# Side-chain substitutions in a minibinder against an archaeal DUF1922 protein

The target, a DUF1922 domain-containing protein from Archaea: MSEQRWLVIRCPHCEQCFGHRSLTGRCPHCGQGLPRDSEVVCEVNSAQQLHIEVALANTPEELRGSLREKLERHNRSFEATEEFSPRSLMSYLRKKADENGVIDRVSVLLALQKHQSEISVDDLMERAESEGFALRLDDGHWQFFE

The starting minibinder, 65 residues long: SLKERFAKQLRSFARTGMDTYRQIIRESSSSSSDDDADEIRRRFMRNILSMLAIILEVFEEYVNQ

In silico complex, binder last:
């Protein structure tokens, strides 16, 4: 599993900050090529944190404290109230199923923990059964139909 | 001016969002169905729009003080 590495870069020509994978290419604001010594304001490991840091980097210093607080509160609230769509989580689980389309309890639990979901394994898979996406084989295994 | 700085911030936020979205879609298209791509896009856009609303609220409070 590859890490998502993002940089917050300040363009030396227009001083606008933006997110990019590396110190290559051109500034999306002014179009000029990025020198290798362009300032890296910070480095983050997720797209969500990237957007927070880009917003803060372009915000006047006197407003950064307030904005950071509101964005970080939003981030916590968004993760707590925005569950993965059952469809998106089911697609992920199908990719983790074995070659016969069967997934075990541990694999479902790890997927839920990875996606920071509060729903239990049994509640998730009961919903999948009721919607016709999966069939319970025994206490710890399910068969995907799709 | 302060308004010009805020406008530049909003454009930078939007461009970063679009560039990030394009990267996510490129990485996911090798392994996904259309339904997966739609869900990724929808969740991403909802999050970005919520953050934009927060940024605008902070700017409006500052301008109107």
């Amino acid at each position: 599993m590859s890490e998502q590495r993002w940089l917050v870069i300040r363009c030396p020509h227009c001083e606008q900050c933006f997110g990019h994978r590396s110190l290559t290419g051109r500034c999306p604001h002014c179009g000029q090529g990025l020198p290798r010594d362009s300032e890296v304001v910070c480095e983050v490991n997720s797209a969500q944190q990237l957007h927070i840091e880009v917003a803060l980097a372009n915000t006047p210093e006197e407003l950064r404290g307030s904005l950071r607080e509101k964005l970080e509160r939003h981030n916590r609230s968004f993760e707590a109230t925005e569950e993965f769509s059952p469809r998106s989580l089911m697609s992920y689980l199908r990719k983790k199923a074995d070659e016969n389309g069967v997934i075990d309890r541990v694999s479902v639990l790890l997927a839920l923990q990875k996606h920071q979901s509060e729903i239990s394994v049994d509640d998730l898979m009961e919903r999948a059964e009721s919607e016709g996406f999966a069939l319970r084989l025994d206490d710890g295994h399910w068969q995907f139909f799709e | 001016s302060l308004k010009e700085r805020f406008a530049k911030q909003l454009r930078s936020f939007a461009r970063t969002g679009m560039d990030t979205y394009r990267q996510i879609i490129r990485e996911s298209s090798s392994s996904s169905s259309d339904d997966d791509a739609d869900e990724i896009r929808r969740r991403f856009m909802r999050n970005i729009l919520s953050m934009l609303a927060i940024i605008l609220e902070v700017f409006e409070e500052y301008v109107n003080q």

The binder contacts the target through two helices. Helix 1 lies against target strand residues Trp6, Gln16 and Gly19, loop residues Pro28 and His29, and the helical stretch from Leu50 to Asn58. Helix 2 shares the target's His51 and follows its helical surface from Leu63 to Phe78. All structures and outcomes described here are computer predictions of binding, not measurements. Each mutant is compared with the incumbent, the best design up to that point.

## 1. T16D

Binder Thr16, in helix 1, hydrogen-bonds to the backbone of target Gly19 and packs against Leu50 and Val54. The calculation rates the mutant level with the incumbent, which stays. The pose shifts: Asp16 meets target Phe18 and Val54 and bonds to His29, while binder Ser12 loses its bonds to target Cys17 and Asn58. Gains and losses may cancel.

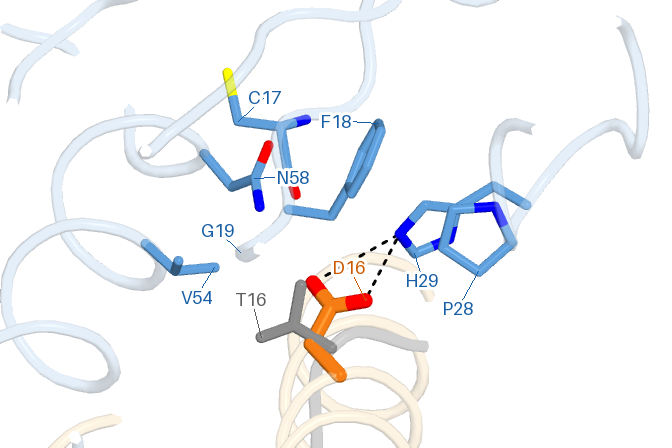
T16D near target Phe18, Gly19, His29 and Val54, with the old side chain gray, the new one orange and target residues blue. Throughout, dashed lines are the polar contacts of just the one model drawn; a bond that most other predictions lack is treated as absent in the text.

## 2. D36E

In helix 2, binder Asp36 hydrogen-bonds to target Ser91. Lengthening it leaves predicted binding essentially unchanged, and the substitution is dropped. Glu36 has no persistent partner, suggesting that the original bond contributes little.

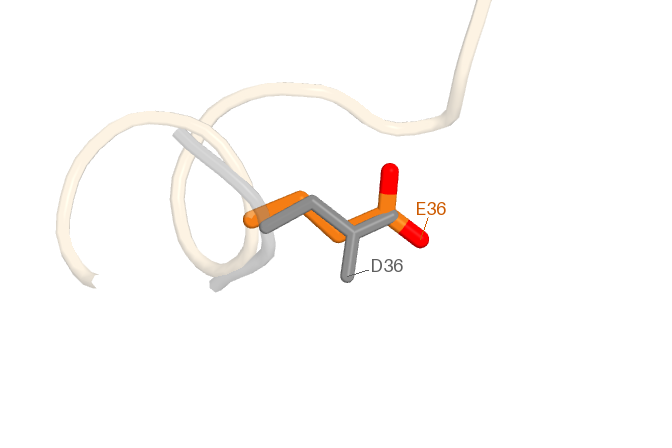
D36E, with the old binder superimposed on the new pose and no target residue near enough to draw.

## 3. F13N

The ring of binder Phe13, in helix 1, rests on target His51 and Ala55. The mutant is neither favored nor disfavored by the calculation, so Phe13 stays. Asn13 touches only Ala55, and binder Thr20 and Phe44 also lose His51. A new contact between binder Met51 and target Asn75 may compensate, but the tolerance is not clearly explained.

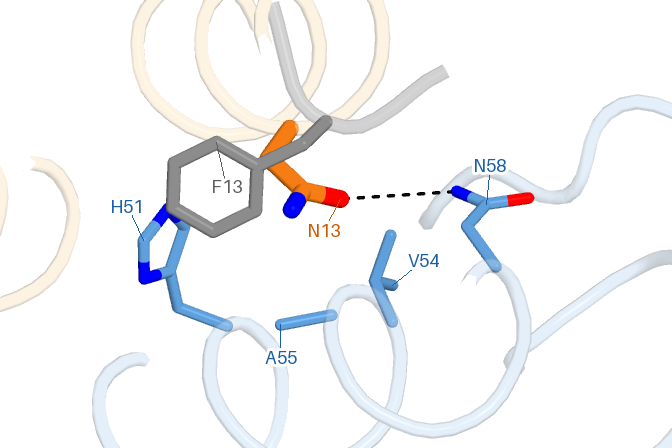
F13N among target His51, Val54, Ala55 and Asn58.

## 4. T20L and V58W

Binder Thr20 sits against target Trp6 and His51, while Val58, in helix 2, meets target Leu67 and Lys70. This mutant is a far poorer predicted binder and is discarded. No reliable pose emerges. Both substitutions add bulk at packed positions, so crowding is plausible, though either could be responsible.

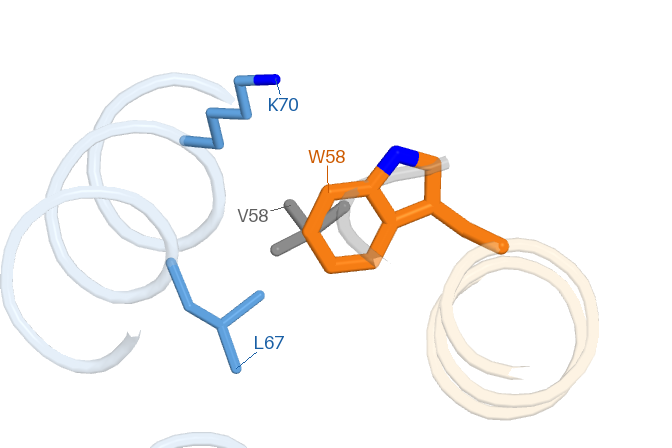
V58W superimposed on the earlier pose, beside target Leu67 and Lys70.

## 5. K8E and S12K

In helix 1, binder Lys8 lies against target Gln16, and Ser12 hydrogen-bonds to target His29, Asn58 and the Cys17 backbone. The calculation disfavors the pair, and the incumbent stands. The mutant cannot be placed with confidence. A long lysine may not fit where the small hydroxyl group sits, but the charge reversal at position 8 could also matter.

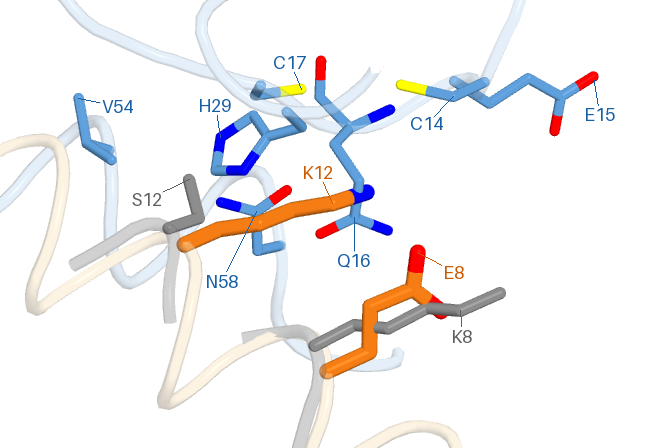
S12K and K8E overlaid on the earlier pose, near target Gln16, Cys17, His29 and Asn58.

## 6. F44L and I54E

Both positions belong to binder helix 2: Phe44 contacts target His51, and Ile54 nestles among target Lys70, Leu71 and His74. Predicted binding falls sharply, and neither substitution is kept. Without a dependable pose, the cause is uncertain. Burying a carboxylate against Leu71 would be costly, and the loss of the aromatic ring may add to that.

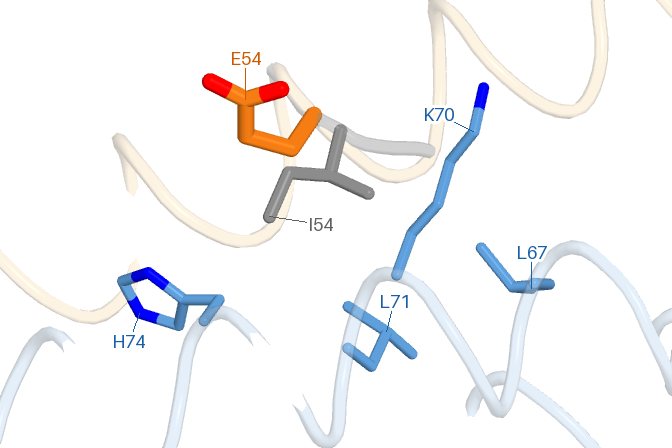
I54E placed on the earlier pose, with target Leu67, Lys70, Leu71 and His74.

## 7. E27L

Binder Glu27, in helix 1, forms a salt bridge with target Arg21. The mutant ties with the incumbent in the calculation and does not replace it. Leu27 touches target Gln4 instead. The bridge may be worth little, as is common for ion pairs exposed to water.

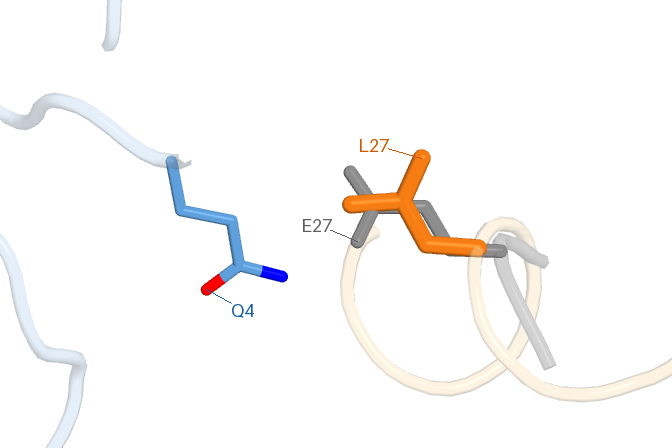
E27L beside target Gln4, with the old binder superimposed on the new pose.

## 8. E57Q and Y62I

Near the end of helix 2, binder Glu57 grazes target Lys70 and Tyr62 packs against target Leu63. The pair is strongly disfavored by the calculation and is set aside. No trustworthy pose is found. Isoleucine may cover Leu63 less well than tyrosine, and glutamine removes a negative charge near Lys70; these effects cannot be separated.

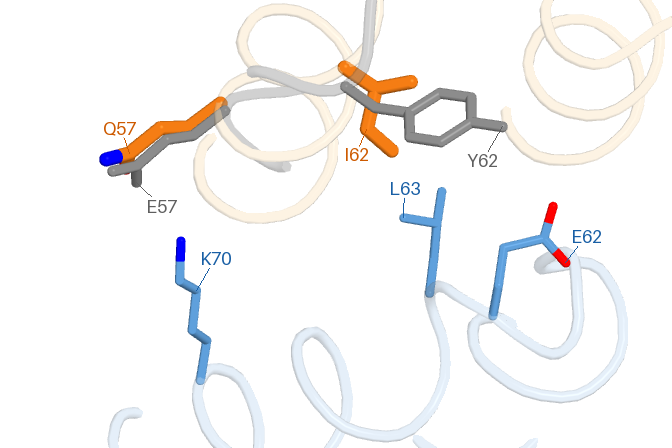
Y62I and E57Q overlaid on the earlier pose, near target Glu62, Leu63 and Lys70.

## 9. E27R

This substitution reverses the charge of binder Glu27, the partner of target Arg21. Predicted binding hardly moves, and Glu27 is retained. Arg27 sits near the like-charged Arg21, while binder Asn47 gains contact with target Gln48. Together with E27L, this suggests that charge here matters little in the starting design.

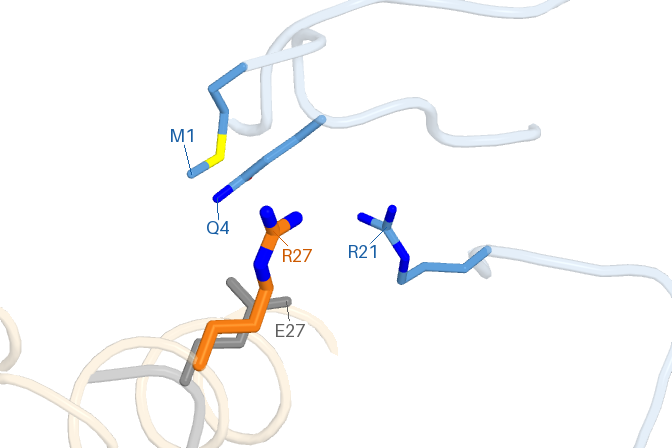
E27R near target Met1, Gln4 and Arg21.

## 10. D19H and Q23I

In helix 1, binder Asp19 only brushes target Pro28, and Gln23 lies on target Trp6. The mutant is a much better predicted binder and becomes the incumbent. His19 packs against Pro28 and hydrogen-bonds to target His20 and the Gly19 backbone, while Ile23 covers Trp6 and His20. Nearby, binder Ser12 switches to target Gln16, and binder Thr16 to the target's Cys17 backbone. Polar anchoring on the strand and nonpolar cover for the tryptophan probably help, though neither substitution is tested alone.

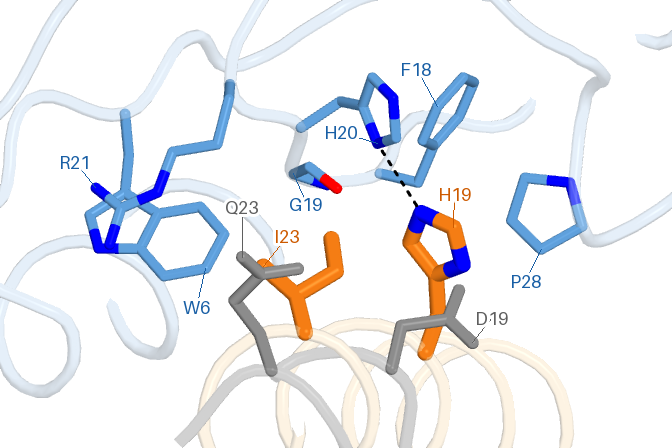
Q23I and D19H against target Trp6, Gly19, His20 and Pro28.

## 11. E27A and R43Q

Binder Glu27 still pairs with target Arg21, and Arg43, in helix 2, lies against target Phe78 and Glu82. The calculation heavily disfavors this mutant, leaving the incumbent in place. Ala27 has no lasting contact, Gln43 scarcely reaches either former partner, and hydrogen bonds along helix 1 rearrange. The earlier tolerance at position 27 points toward the loss of Arg43, although that tolerance was seen in a different background.

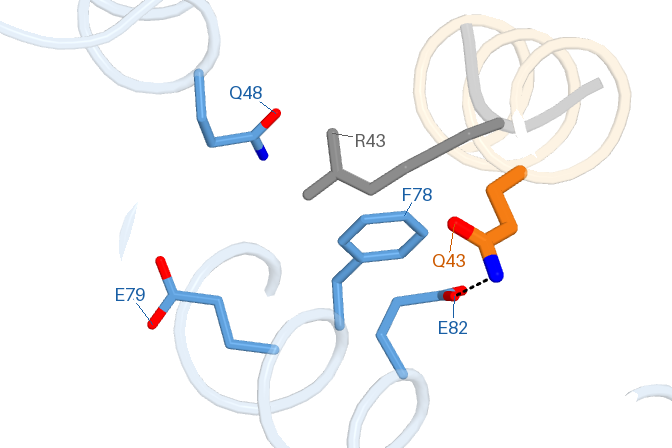
R43Q near target Gln48, Phe78, Glu79 and Glu82.

## 12. H19S and Y62K

Binder His19 bonds to target Gly19 and His20 and touches Pro28; binder Tyr62 bonds to target Glu62 and packs against it and Leu63. The result is a poorer predicted binder, which is not kept. Ser19 retains only the Pro28 contact, whereas Lys62 forms a salt bridge with Glu62 and still touches Leu63. Serine is probably too short to reach the strand, though losing the tyrosine ring may also cost something.

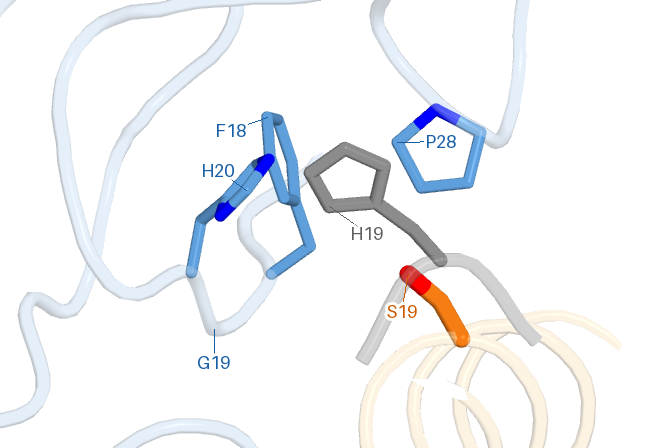
H19S with target Phe18, Gly19, His20 and Pro28.

## 13. T16D

The first substitution recurs in a binder that now carries His19 and Ile23. Here Thr16 bonds to target His29 and the Cys17 backbone and packs against Phe18 and Val54. The mutant is favored by the calculation and becomes the incumbent. Asp16 preserves the packing and bonds to the target's Gly19 backbone, while binder Arg15 gains a bond to His29. Since T16D was neutral before, its benefit appears to depend on the remodelled neighborhood.

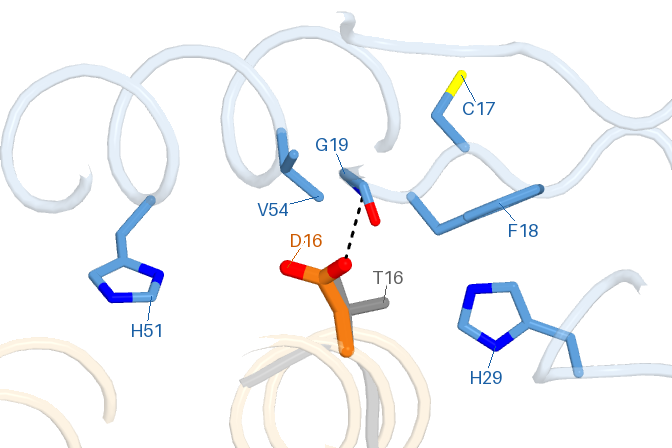
T16D among target Cys17, Phe18, Gly19, His29 and Val54.

## 14. R5F and E39R

Binder Arg5, early in helix 1, makes marginal contact with target Pro60, and Glu39, in helix 2, forms a salt bridge with target Arg87. Predicted binding improves, and both substitutions are carried forward. Phe5 packs against Pro60, Arg39 lies against target Glu83, and binder Gln9 gains a bond to target Gln16. Aromatic rings pair well with proline, and arginine suits an acidic loop, so either could underlie the gain.

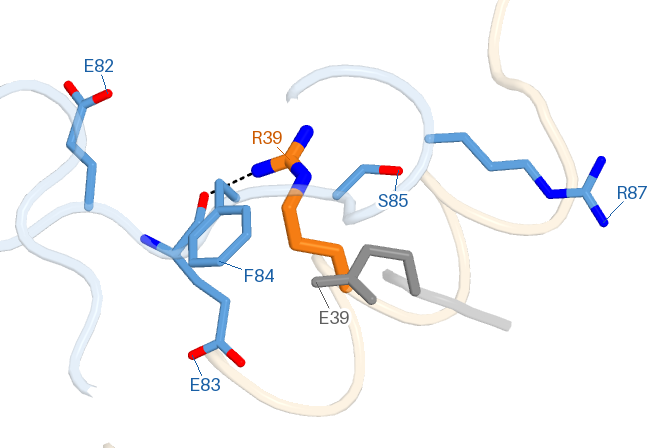
E39R beside target Glu82, Glu83, Ser85 and Arg87.

## 15. R43F

Binder Arg43 now hydrogen-bonds to the backbone of target Phe78 and Thr81, besides packing on Phe78. The calculation disfavors phenylalanine, and arginine stays. Phe43 packs against Phe78 and Glu82 but cannot donate side-chain hydrogen bonds. This single substitution suggests that packing alone does not replace the guanidinium group.

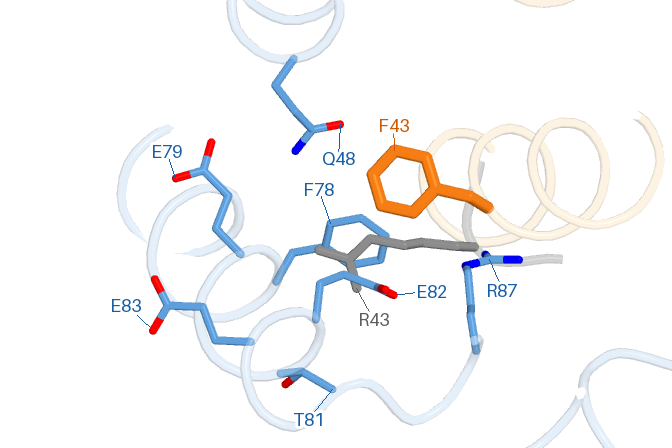
R43F near target Phe78, Thr81 and Glu82.

## 16. Q9A and R43K

Binder Gln9, in helix 1, bonds to target Gln16 and the Asn58 backbone, while binder Arg43 bonds to the target backbone at Phe78 and Thr81. This mutant is a poorer predicted binder, and the incumbent holds. Ala9 barely reaches Asn58, and Lys43 touches Phe78 and Glu82 without the backbone bonds. Positive charge alone may be insufficient at position 43, but the lost glutamine bonds confound that reading.

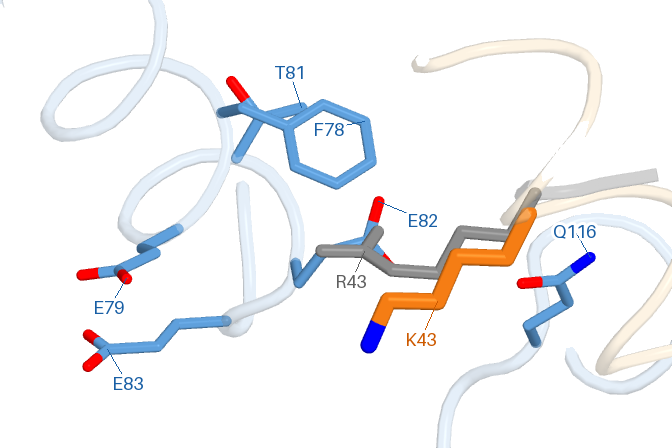
R43K near target Phe78, Thr81 and Glu82.

## 17. K8N and D16L

Binder Lys8 skims target Gln16, and binder Asp16 packs against target Phe18 and Val54 while bonding to the Gly19 backbone. Predicted binding drops steeply, so both original residues remain. Asn8 makes no stable contact, and Leu16 touches Phe18 and Pro28 without a hydrogen bond. Binder Phe6 and Gln9 also lose target Pro60 and Gln16, respectively. Position 16 probably needs a small polar group, which both threonine and aspartate supply, though K8N may contribute.

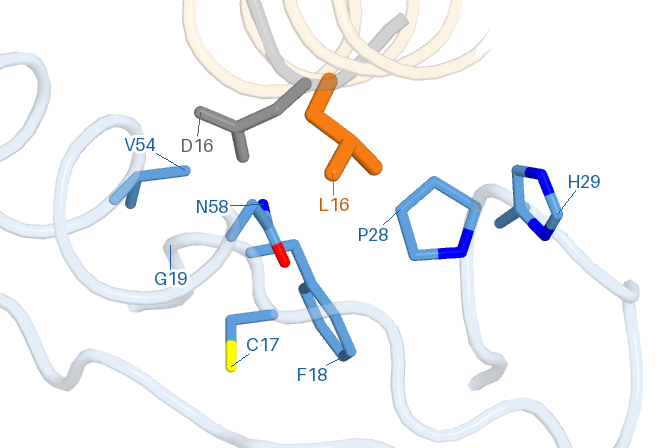
D16L among target Phe18, Gly19, Pro28 and Val54.

## 18. I48H and F59S

In helix 2, binder Ile48 packs against target His51 and Phe59 against target Leu63. The calculation strongly disfavors the mutant, and it is discarded. His48 still meets His51, but Ser59 loses contact with the target, and binder Phe6, Gln9 and Asn47 each lose a partner. Removing nonpolar cover from Leu63 is a likely cause, perhaps compounded by the more polar residue at 48.

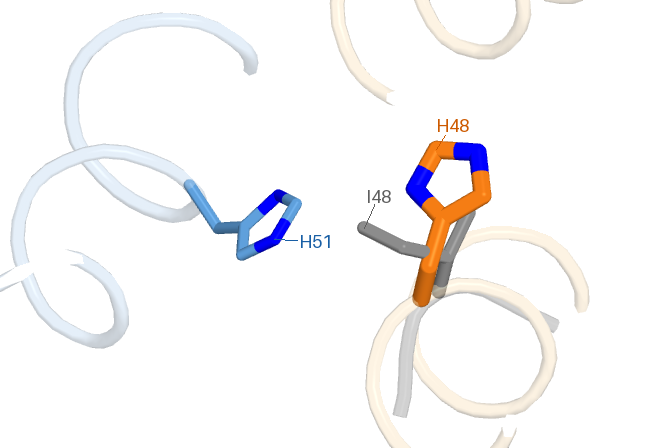
I48H beside target His51.

## 19. T20V and S50G

Binder Thr20 lies against target Trp6 and His51, and Ser50, in helix 2, just reaches target His74. The mutant is comparable to the incumbent as a predicted binder and is not adopted. Val20 keeps the threonine's contacts and adds target Gly19 and Leu50, while Gly50 remains marginal. Valine and threonine are similar in shape, so fit may matter more here than the hydroxyl group.

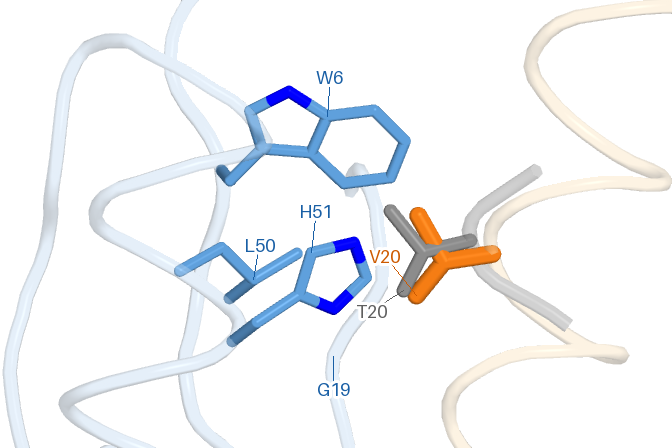
T20V among target Trp6, Gly19, Leu50 and His51.

## The final design and what the target favors

The best design overall is mutant 14, carrying R5F, T16D, D19H, Q23I and E39R. It is a far better predicted binder than the starting design, and its interface is modelled with confidence.

Final sequence: SLKEFFAKQLRSFARDGMHTYRIIIRESSSSSSDDDADRIRRRFMRNILSMLAIILEVFEEYVNQ

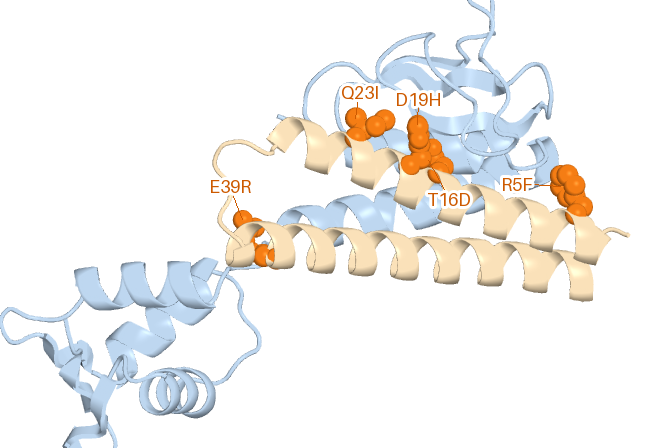
The final complex, with the target pale blue, the binder pale orange and side chains that differ from the start shown as orange spheres.

On binder helix 1, the predictions favor polar groups that reach the target backbone at Gly19: aspartate at 16 and histidine at 19, accompanied by isoleucine at 23 over target Trp6. Small side chains appear to suit binder positions 12 and 20, and glutamine at 9 supplies further hydrogen bonds. Phenylalanine at 5, against target Pro60, is favored jointly with arginine at 39, against target Glu83.

On helix 2, the predictions favor arginine at 43, bonded to the target backbone at Phe78 and Thr81. They are also consistent with keeping binder Ile48, Ile54, Val58, Phe59 and Tyr62 as a largely nonpolar face against target His51, Leu63, Leu67 and Leu71, although that evidence comes from paired substitutions. Binder positions 13, 27 and 36 tolerate the single changes tried in the starting design.

The changes to avoid, according to these predictions, are those that remove the backbone hydrogen bonds from binder positions 16, 19 or 43, add bulk at 12, 20 or 58, or put charged or small polar side chains into the nonpolar face of helix 2.